The target is a Trp operon repressor homolog.

Target sequence: MSTTPETADFTEWQQVVDLLRQAALEQKDDVMLKLLLTPDEREALLARVNILHELMNGQRSQRKISELLGVGVATITRGSNELKHQSDDTKEWLASLLKKQQQ

Starting nanobody, numbered sequentially along the chain: EVQLVESGGGTVQPGGSLRLSCEVSGTIFGPLRRGWDRQAPGKQRELVATIDVLGDINYADSVKGRFAISRDKDKNTVYLEMNNLKPEDTAVYYCDVKRLVSGTGAVADSWGQGTQVTVSS

Modelled complex:
Amino acid sequence: MSTTPETADFTEWQQVVDLLRQAALEQKDDVMLKLLLTPDEREALLARVNILHELMNGQRSQRKISELLGVGVATITRGSNELKHQSDDTKEWLASLLKKQQQ
Amino acid sequence: EVQLVESGGGTVQPGGSLRLSCEVSGTIFGPLRRGWDRQAPGKQRELVATIDVLGDINYADSVKGRFAISRDKDKNTVYLEMNNLKPEDTAVYYCDVKRLVSGTGAVADSWGQGTQVTVSS
Repeated sequence: MSTTPETADFTEWQQVVDLLRQAALEQKDDVMLKLLLTPDEREALLARVNILHELMNGQRSQRKISELLGVGVATITRGSNELKHQSDDTKEWLASLLKKQQQ
Repeated sequence: EVQLVESGGGTVQPGGSLRLSCEVSGTIFGPLRRGWDRQAPGKQRELVATIDVLGDINYADSVKGRFAISRDKDKNTVYLEMNNLKPEDTAVYYCDVKRLVSGTGAVADSWGQGTQVTVSS
């Protein structure tokens, strides 16, 4: 009698990254994001992009960002701390990317 | 267009409890925060309780420990459980949503029609 172990086919974060990269190369990134994320997760993602942009821009205090976006100050602080852990190269890349999307 | 319908208001004695519900209908682009405001006669509207899109909850000092906000994501409904109600809690309670305005980057607030809560001895 044969039994087949049940395993997940995708078990590494990099596999998810590779799928997203390939989807973007095929101009299916919108579709892939909609398949992978629930509506609530997409809403949160959009909010996180705006938080990230405000933090990288640096023109508003964390309290003002909280007032503008309606998100808790604790969430803004966590985002700020996460950015402090990123390398200077990553921060420079991100600042450039976000600036291009706004123009 | 976002439509908000509050329910669950009423009259209770001091110390009583009520549960408010807010059903959110229509398409919401870029929701950032859901919550409850209240406005007593002759007073300014004040924010009572909020839950943001990332799950952080905040309360006005006057209701901490007595009120609890929650959300049912499947039903797109926001609740406010109000316990140990006091006469100073008497007000019209409004459900609110803060959101992004598509294509403009602006942030806007929407409110429902309100539901009356009266606490009287």

All structures and changes in binding described here are computed, not measured.

Round 1 applies F29S/L32D to the starting nanobody, which serves as the first template. In its CDR1, F29 rests on target L46, and L32 on target A47 and L69. Per the model, the pair probably lowers affinity sharply. No reliable pose emerges, plausibly because a small hydroxyl and a carboxylate are poor partners for nonpolar side chains.

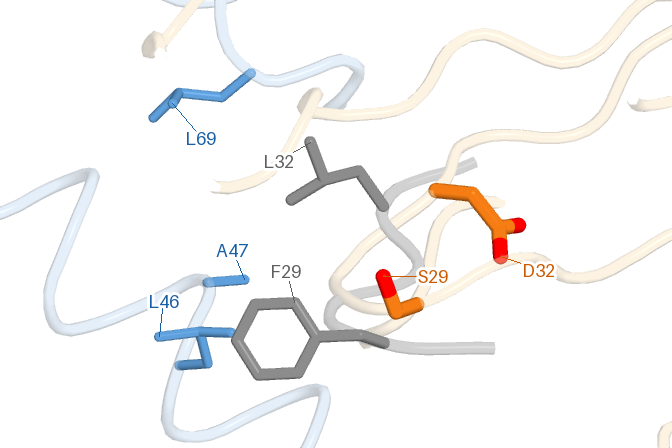
F29S/L32D near target L46, A47 and L69, with old side chains gray, new ones orange and target residues blue. Here and below, any dashes link polar atoms that lie close in one sampled model; the description keeps to bonds found in a majority of the models.

Round 2 tries F29Y/D52I/V107P. Besides the F29 contact, it alters D52 in CDR2, which lies against target V71 and hydrogen-bonds to the G72 backbone, and V107 in CDR3, which grazes target L68. Predicted binding comes out far weaker than for the template, with no settled pose. An isoleucine side chain cannot make that hydrogen bond, though the other mutations may share the blame.

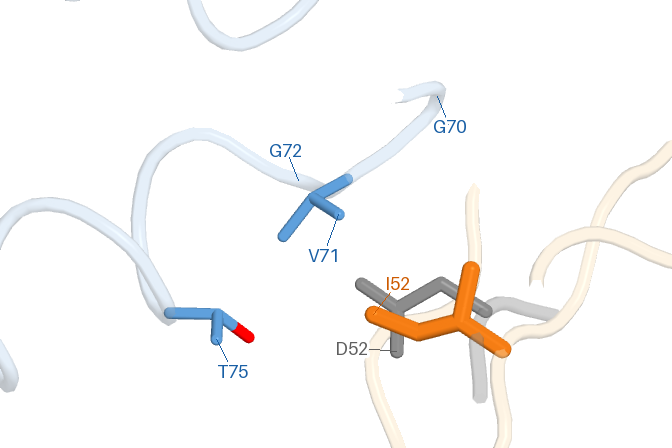
D52I beside target G70, V71, G72 and T75.

Round 3, F29L/R34F/V53F, changes the residue on target L46 and two near target E43, which R34 brushes and V53 presses against. Modeled binding deteriorates greatly, and the nanobody cannot be placed with confidence. Removing a positive charge near a glutamate and adding bulk at position 53 are both possible causes.

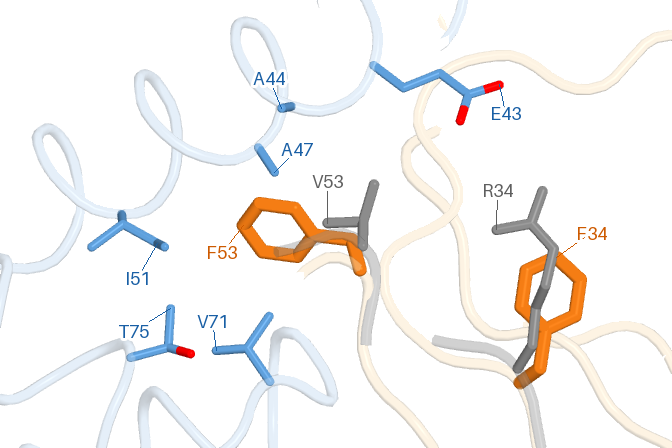
R34F/V53F near target E43, A44 and A47.

Round 4 introduces P31N/V53I/L54F. P31 and V53 both touch target E43, while L54 sits against target A44, R48 and T75. The computed outcome is positive for binding, and this variant becomes the template. N31 and G30 now make backbone hydrogen bonds to target E43, and F29 extends to target R42 and E43. I53 spans target D40, E43 and A44, and F54 adds target A47 and V71 to the leucine's contacts. Replacing proline frees a backbone NH, and the larger side chains probably fill space better, but the credit cannot be divided.

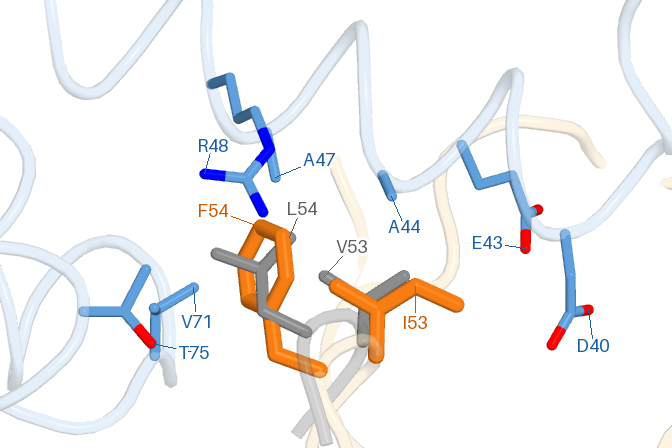
V53I/L54F among target D40, E43, A44, A47, R48, V71 and T75.

Round 5 tests I28W/L32V/R33F in CDR1. I28 only skims target E43, L32 covers target A47 and L69, and R33 leans on target G70. When the trio is modeled, the complex is strongly destabilized and has no dependable pose. Valine may be too short to bridge the leucine's partners, or the new rings may disturb the loop.

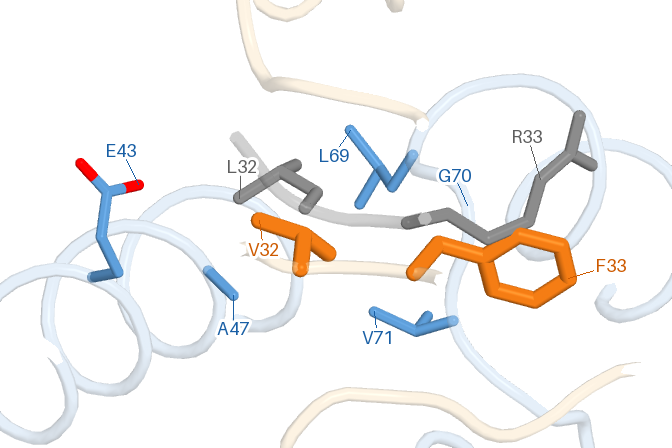
L32V/R33F near target A47, L69 and G70.

Round 6 makes F54Y/D56P in CDR2. F54 is nestled among target A44, A47, R48, V71 and T75, and D56 hydrogen-bonds to that same threonine. Versus the template, the variant is predicted to bind much worse. Its placement is uncertain. Tyrosine could push a hydroxyl into a largely nonpolar site, while proline gives up the hydrogen bond and constrains the backbone.

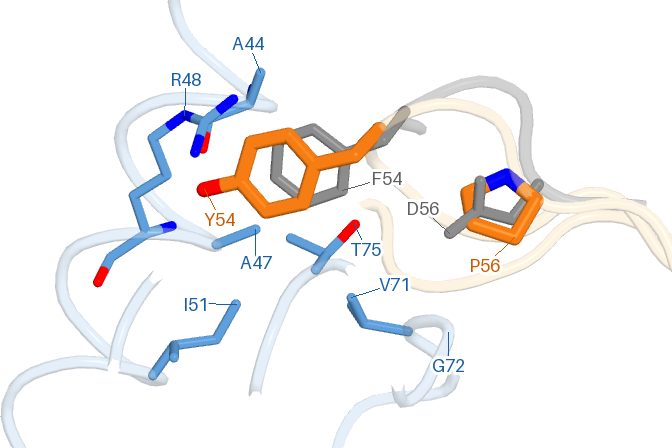
F54Y/D56P laid onto the template's pose, near target A44, R48, V71 and T75.

Round 7, G30S/I53V/F54L, returns positions 53 and 54 to their starting residues and alters the glycine whose backbone bonds to target E43. I53 and F54 flank target A44 in the template. The model suggests a steep drop in affinity and offers no trustworthy pose. This fits a benefit from the larger CDR2 residues, although serine may also upset a conformation that glycine allows.

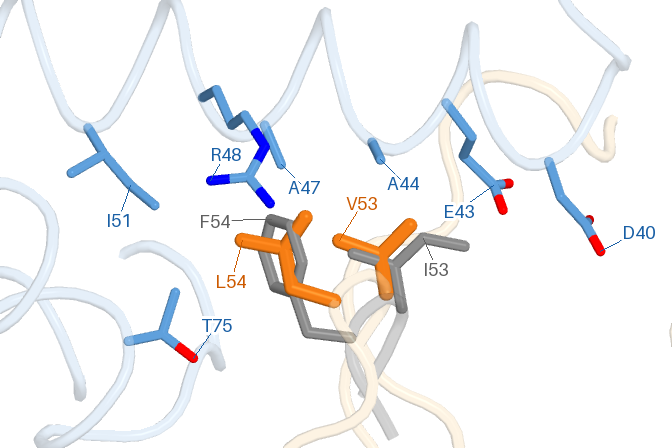
I53V/F54L near target D40, E43, A44, A47 and R48.

Round 8 brings L32A/K98D. L32 contacts target A47 and L69, and K98, in CDR3, lies on target G70. With this pair, computed binding is far weaker, and no clear pose is found. Alanine probably leaves a gap, and aspartate may be repelled by the backbone carbonyls at the end of the nearby target helix.

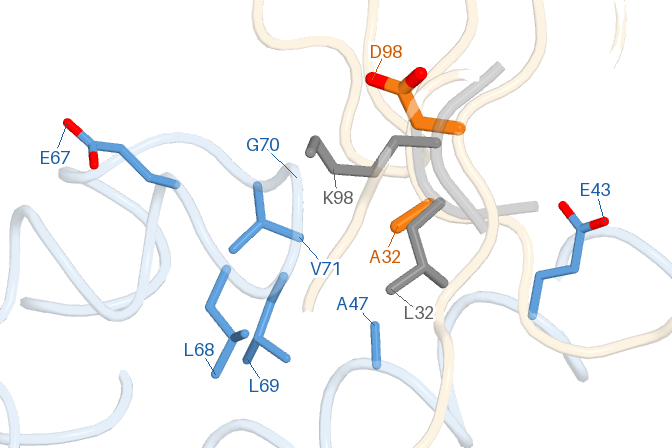
L32A/K98D near target A47, L68, L69 and G70.

Round 9 examines I53L/V107M. I53 lies along target D40, E43 and A44, and V107 now rests on target L68. Predicted binding falls well below the template's, with the pose unresolved. Both mutations preserve nonpolar character, so shape may matter, particularly the branch close to the backbone that isoleucine and valine share.

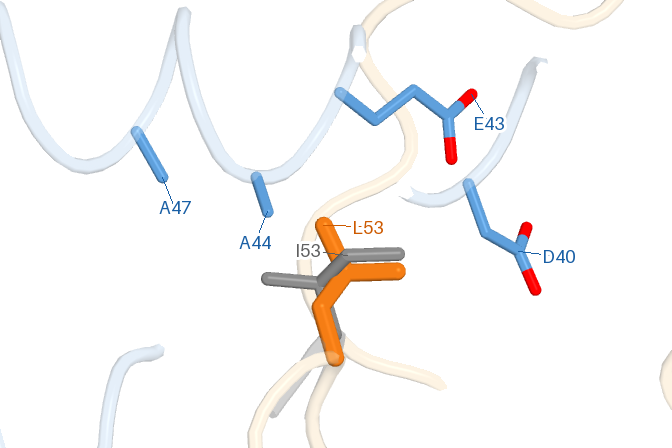
I53L beside target D40, E43, A44 and A47.

Round 10 pairs F29N/I53Y. F29 covers target R42, E43 and L46, and I53 occupies the neighboring stretch of the same helix. The computed effect on binding is strongly negative, and no convincing complex forms. Asparagine offers little of the ring's nonpolar surface, and tyrosine may be too large to sit so close to the helix.

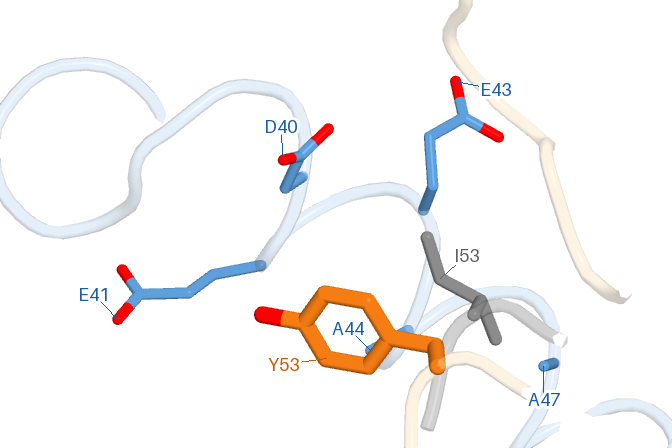
I53Y beside target D40, E43, A44 and A47.

Round 11 applies F29H/G30V/L100N. F29 and L100 both contact target L46, and the G30 backbone bonds to target E43. In the model, these mutations destabilize the complex severely and leave its geometry in doubt. Two nonpolar partners of the target leucine become polar at once, and valine may strain the loop at the glycine position.

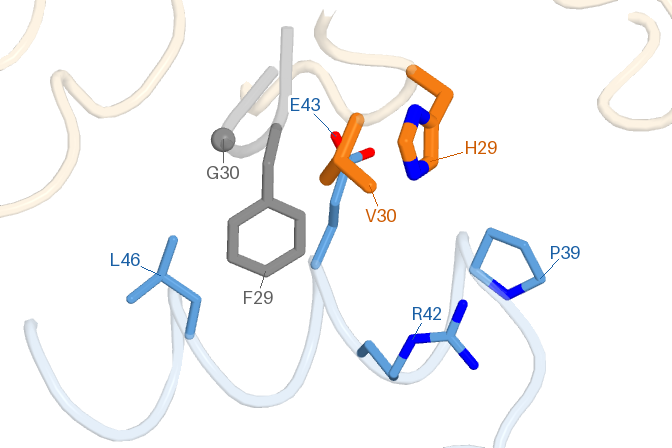
F29H/G30V laid onto the template's pose, near target R42, E43 and L46.

Round 12 tries L32F/K98H, replacing the leucine on target A47 and L69 and the lysine on target G70. The variant is predicted to bind better than the template and takes its place. F32 keeps the leucine's partners and also reaches target L46. H98 hydrogen-bonds to the backbone of target L68 and lies against L69 and G70. These gains apparently outweigh the loss of the L100 contact with target L46 and of a salt bridge between R34 and target E43. Either mutation, or both, could be responsible.

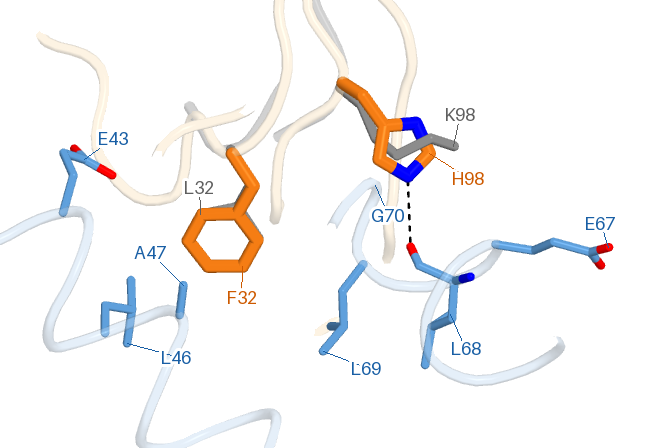
L32F/K98H among target L46, A47, L68, L69 and G70.

Round 13 introduces I53P/F54D. In the current template, I53 touches target E43 and A44, and F54 is surrounded by target A44, A47, R48, I51, V71 and T75. Per the model, affinity probably falls a long way, and no pose is well supported. Aspartate might in principle pair with target R48, but it forfeits the ring's broad packing, and proline may distort CDR2.

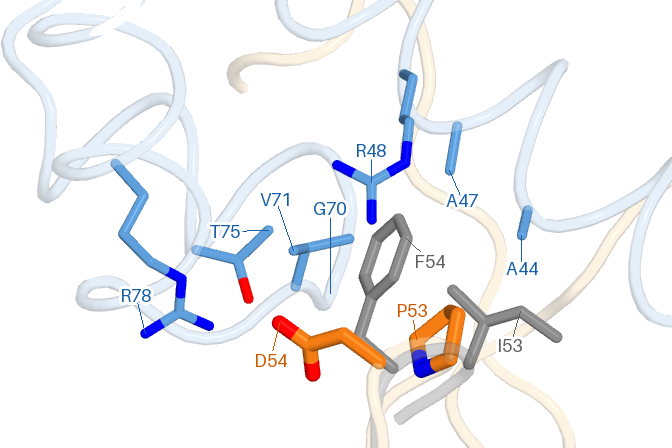
I53P/F54D laid onto the template's pose, near target A44, A47, R48, V71 and T75.

Round 14 tests F32M/D52Q. F32 bridges target L46, A47 and L69, while D52 meets target V71 and the G72 backbone. Modeled binding comes out much weaker, without a definite pose. Methionine is nonpolar but more flexible than the ring, and glutamine may be too long to preserve the hydrogen bond.

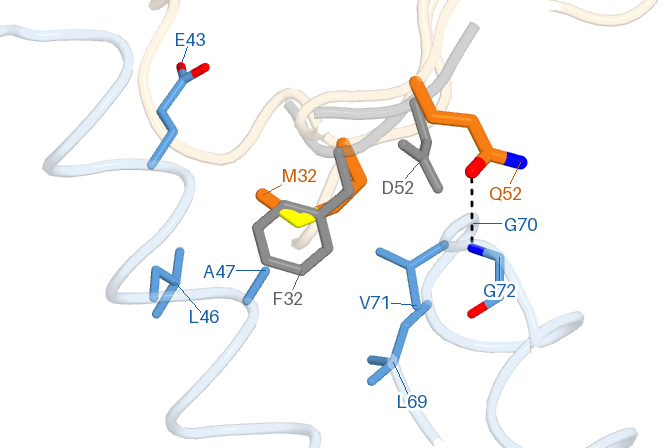
F32M/D52Q near target L46, A47, L69, V71 and G72.

Round 15 makes G30D/L100Y. G30 bonds through its backbone to target E43, and L100 now has only a glancing contact with target N50. Predicted binding deteriorates markedly. Y100 settles on target L68, and D30 ends up faintly touching target L68 and L69, which suggests that the nanobody has shifted. R34 regains its salt bridge to target E43, but N31 loses its hydrogen bond to that residue and H98 leaves target G70. Repulsion between the new aspartate and the target glutamate is one possible cause.

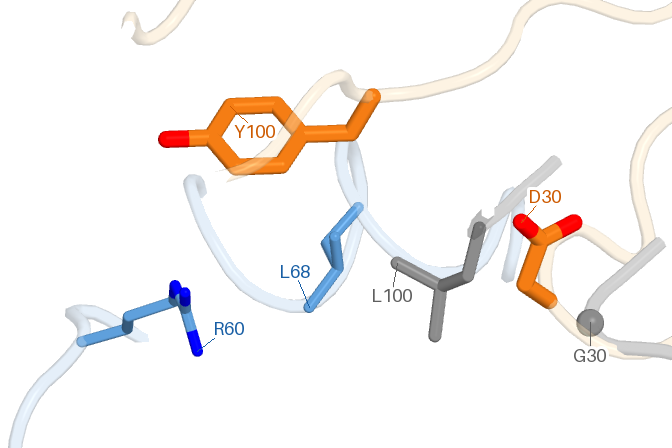
G30D/L100Y near target R60 and L68, with the template laid onto the new pose.

Round 16 brings N31I/G105A. N31 uses its backbone to bond to target E43, and G105, in CDR3, has no lasting contact with the target. The computed result is favorable for binding, and the variant becomes the template. I31 retains the backbone hydrogen bond, and A105 likewise makes no stable contact. Elsewhere, R34 forms a salt bridge with target E43 and framework K73 forms one with target D40. The mutated residues' own contacts do not explain the gain, which may come from a subtle change in loop shape.

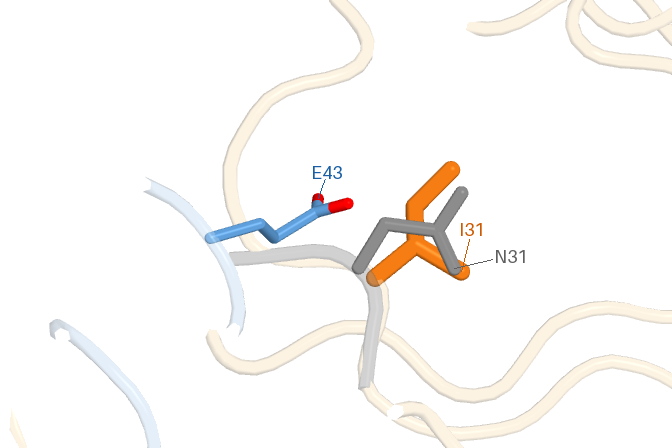
N31I beside target E43.

Round 17 applies I31Y/I53L/F54W. I31 bonds to target E43, I53 rests on target E43 and A44, and F54 fills the site between target A47 and V71. Versus the template, the variant is expected to bind far worse, and its pose is undetermined. Tryptophan may exceed the available space, but leucine at position 53 also featured in the round 9 loss, and the tyrosine's effect cannot be separated.

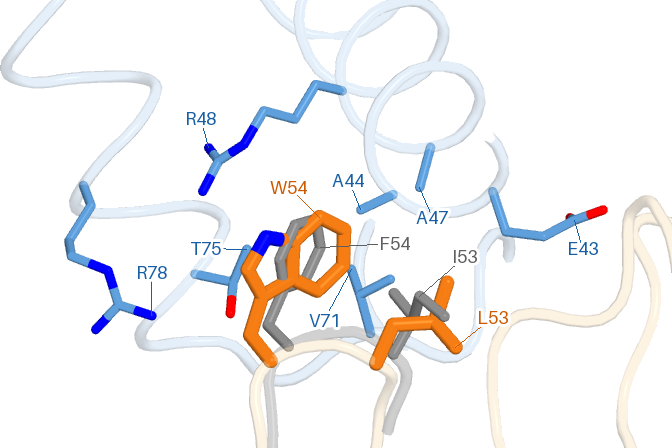
I53L/F54W near target E43, A44, A47, R48, V71 and T75.

The best design overall comes from round 16 and carries P31I/L32F/V53I/L54F/K98H/G105A. It has a confidently modeled interface and is predicted to bind far better than the starting nanobody.

Final sequence: EVQLVESGGGTVQPGGSLRLSCEVSGTIFGIFRRGWDRQAPGKQRELVATIDIFGDINYADSVKGRFAISRDKDKNTVYLEMNNLKPEDTAVYYCDVHRLVSGTAAVADSWGQGTQVTVSS

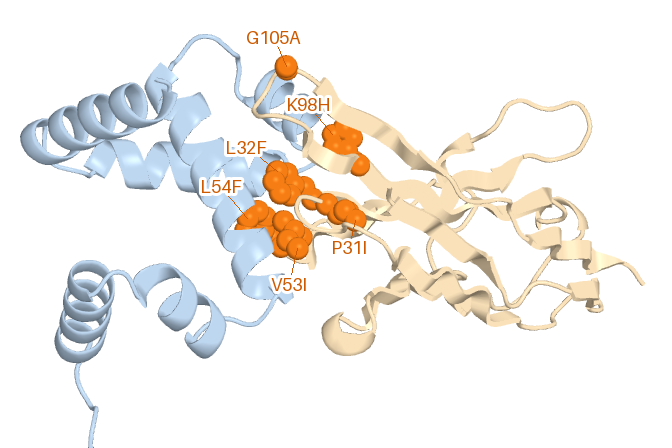
The final complex, with the target pale blue, the nanobody pale orange and side chains that differ from the start as orange spheres.

For this target, the predictions favor a binder that lays nonpolar side chains along the helix containing D40 to I51 and against the nearby L68 to T75 segment. Phenylalanine suits three nanobody positions: F29 over target R42, E43 and L46, F32 between target L46, A47 and L69, and F54 in the site lined by target A44, A47, R48, I51, V71 and T75. Position 53 favors a compact, β-branched residue such as isoleucine against target E43 and A44.

Polar contacts hold the edges of the modeled interface. The backbones of nanobody G30 and I31 bond to target E43, which argues for glycine at 30 and against proline at 31. Nanobody D52 and H98 bond to the backbones of target G72 and L68, respectively, while R33 and V107 rest on target G70 and L68. The target's acidic residues meet basic partners, E43 pairing with nanobody R34, and D40 with framework R71 and K73.

The predictions disfavor small or polar replacements for the phenylalanines, rings larger than phenylalanine at 54, aromatic residues, leucine or proline at 53, and replacement of G30 or D52. Because every round combines mutations, these preferences are inferred from groups of changes, and none is established for a single residue.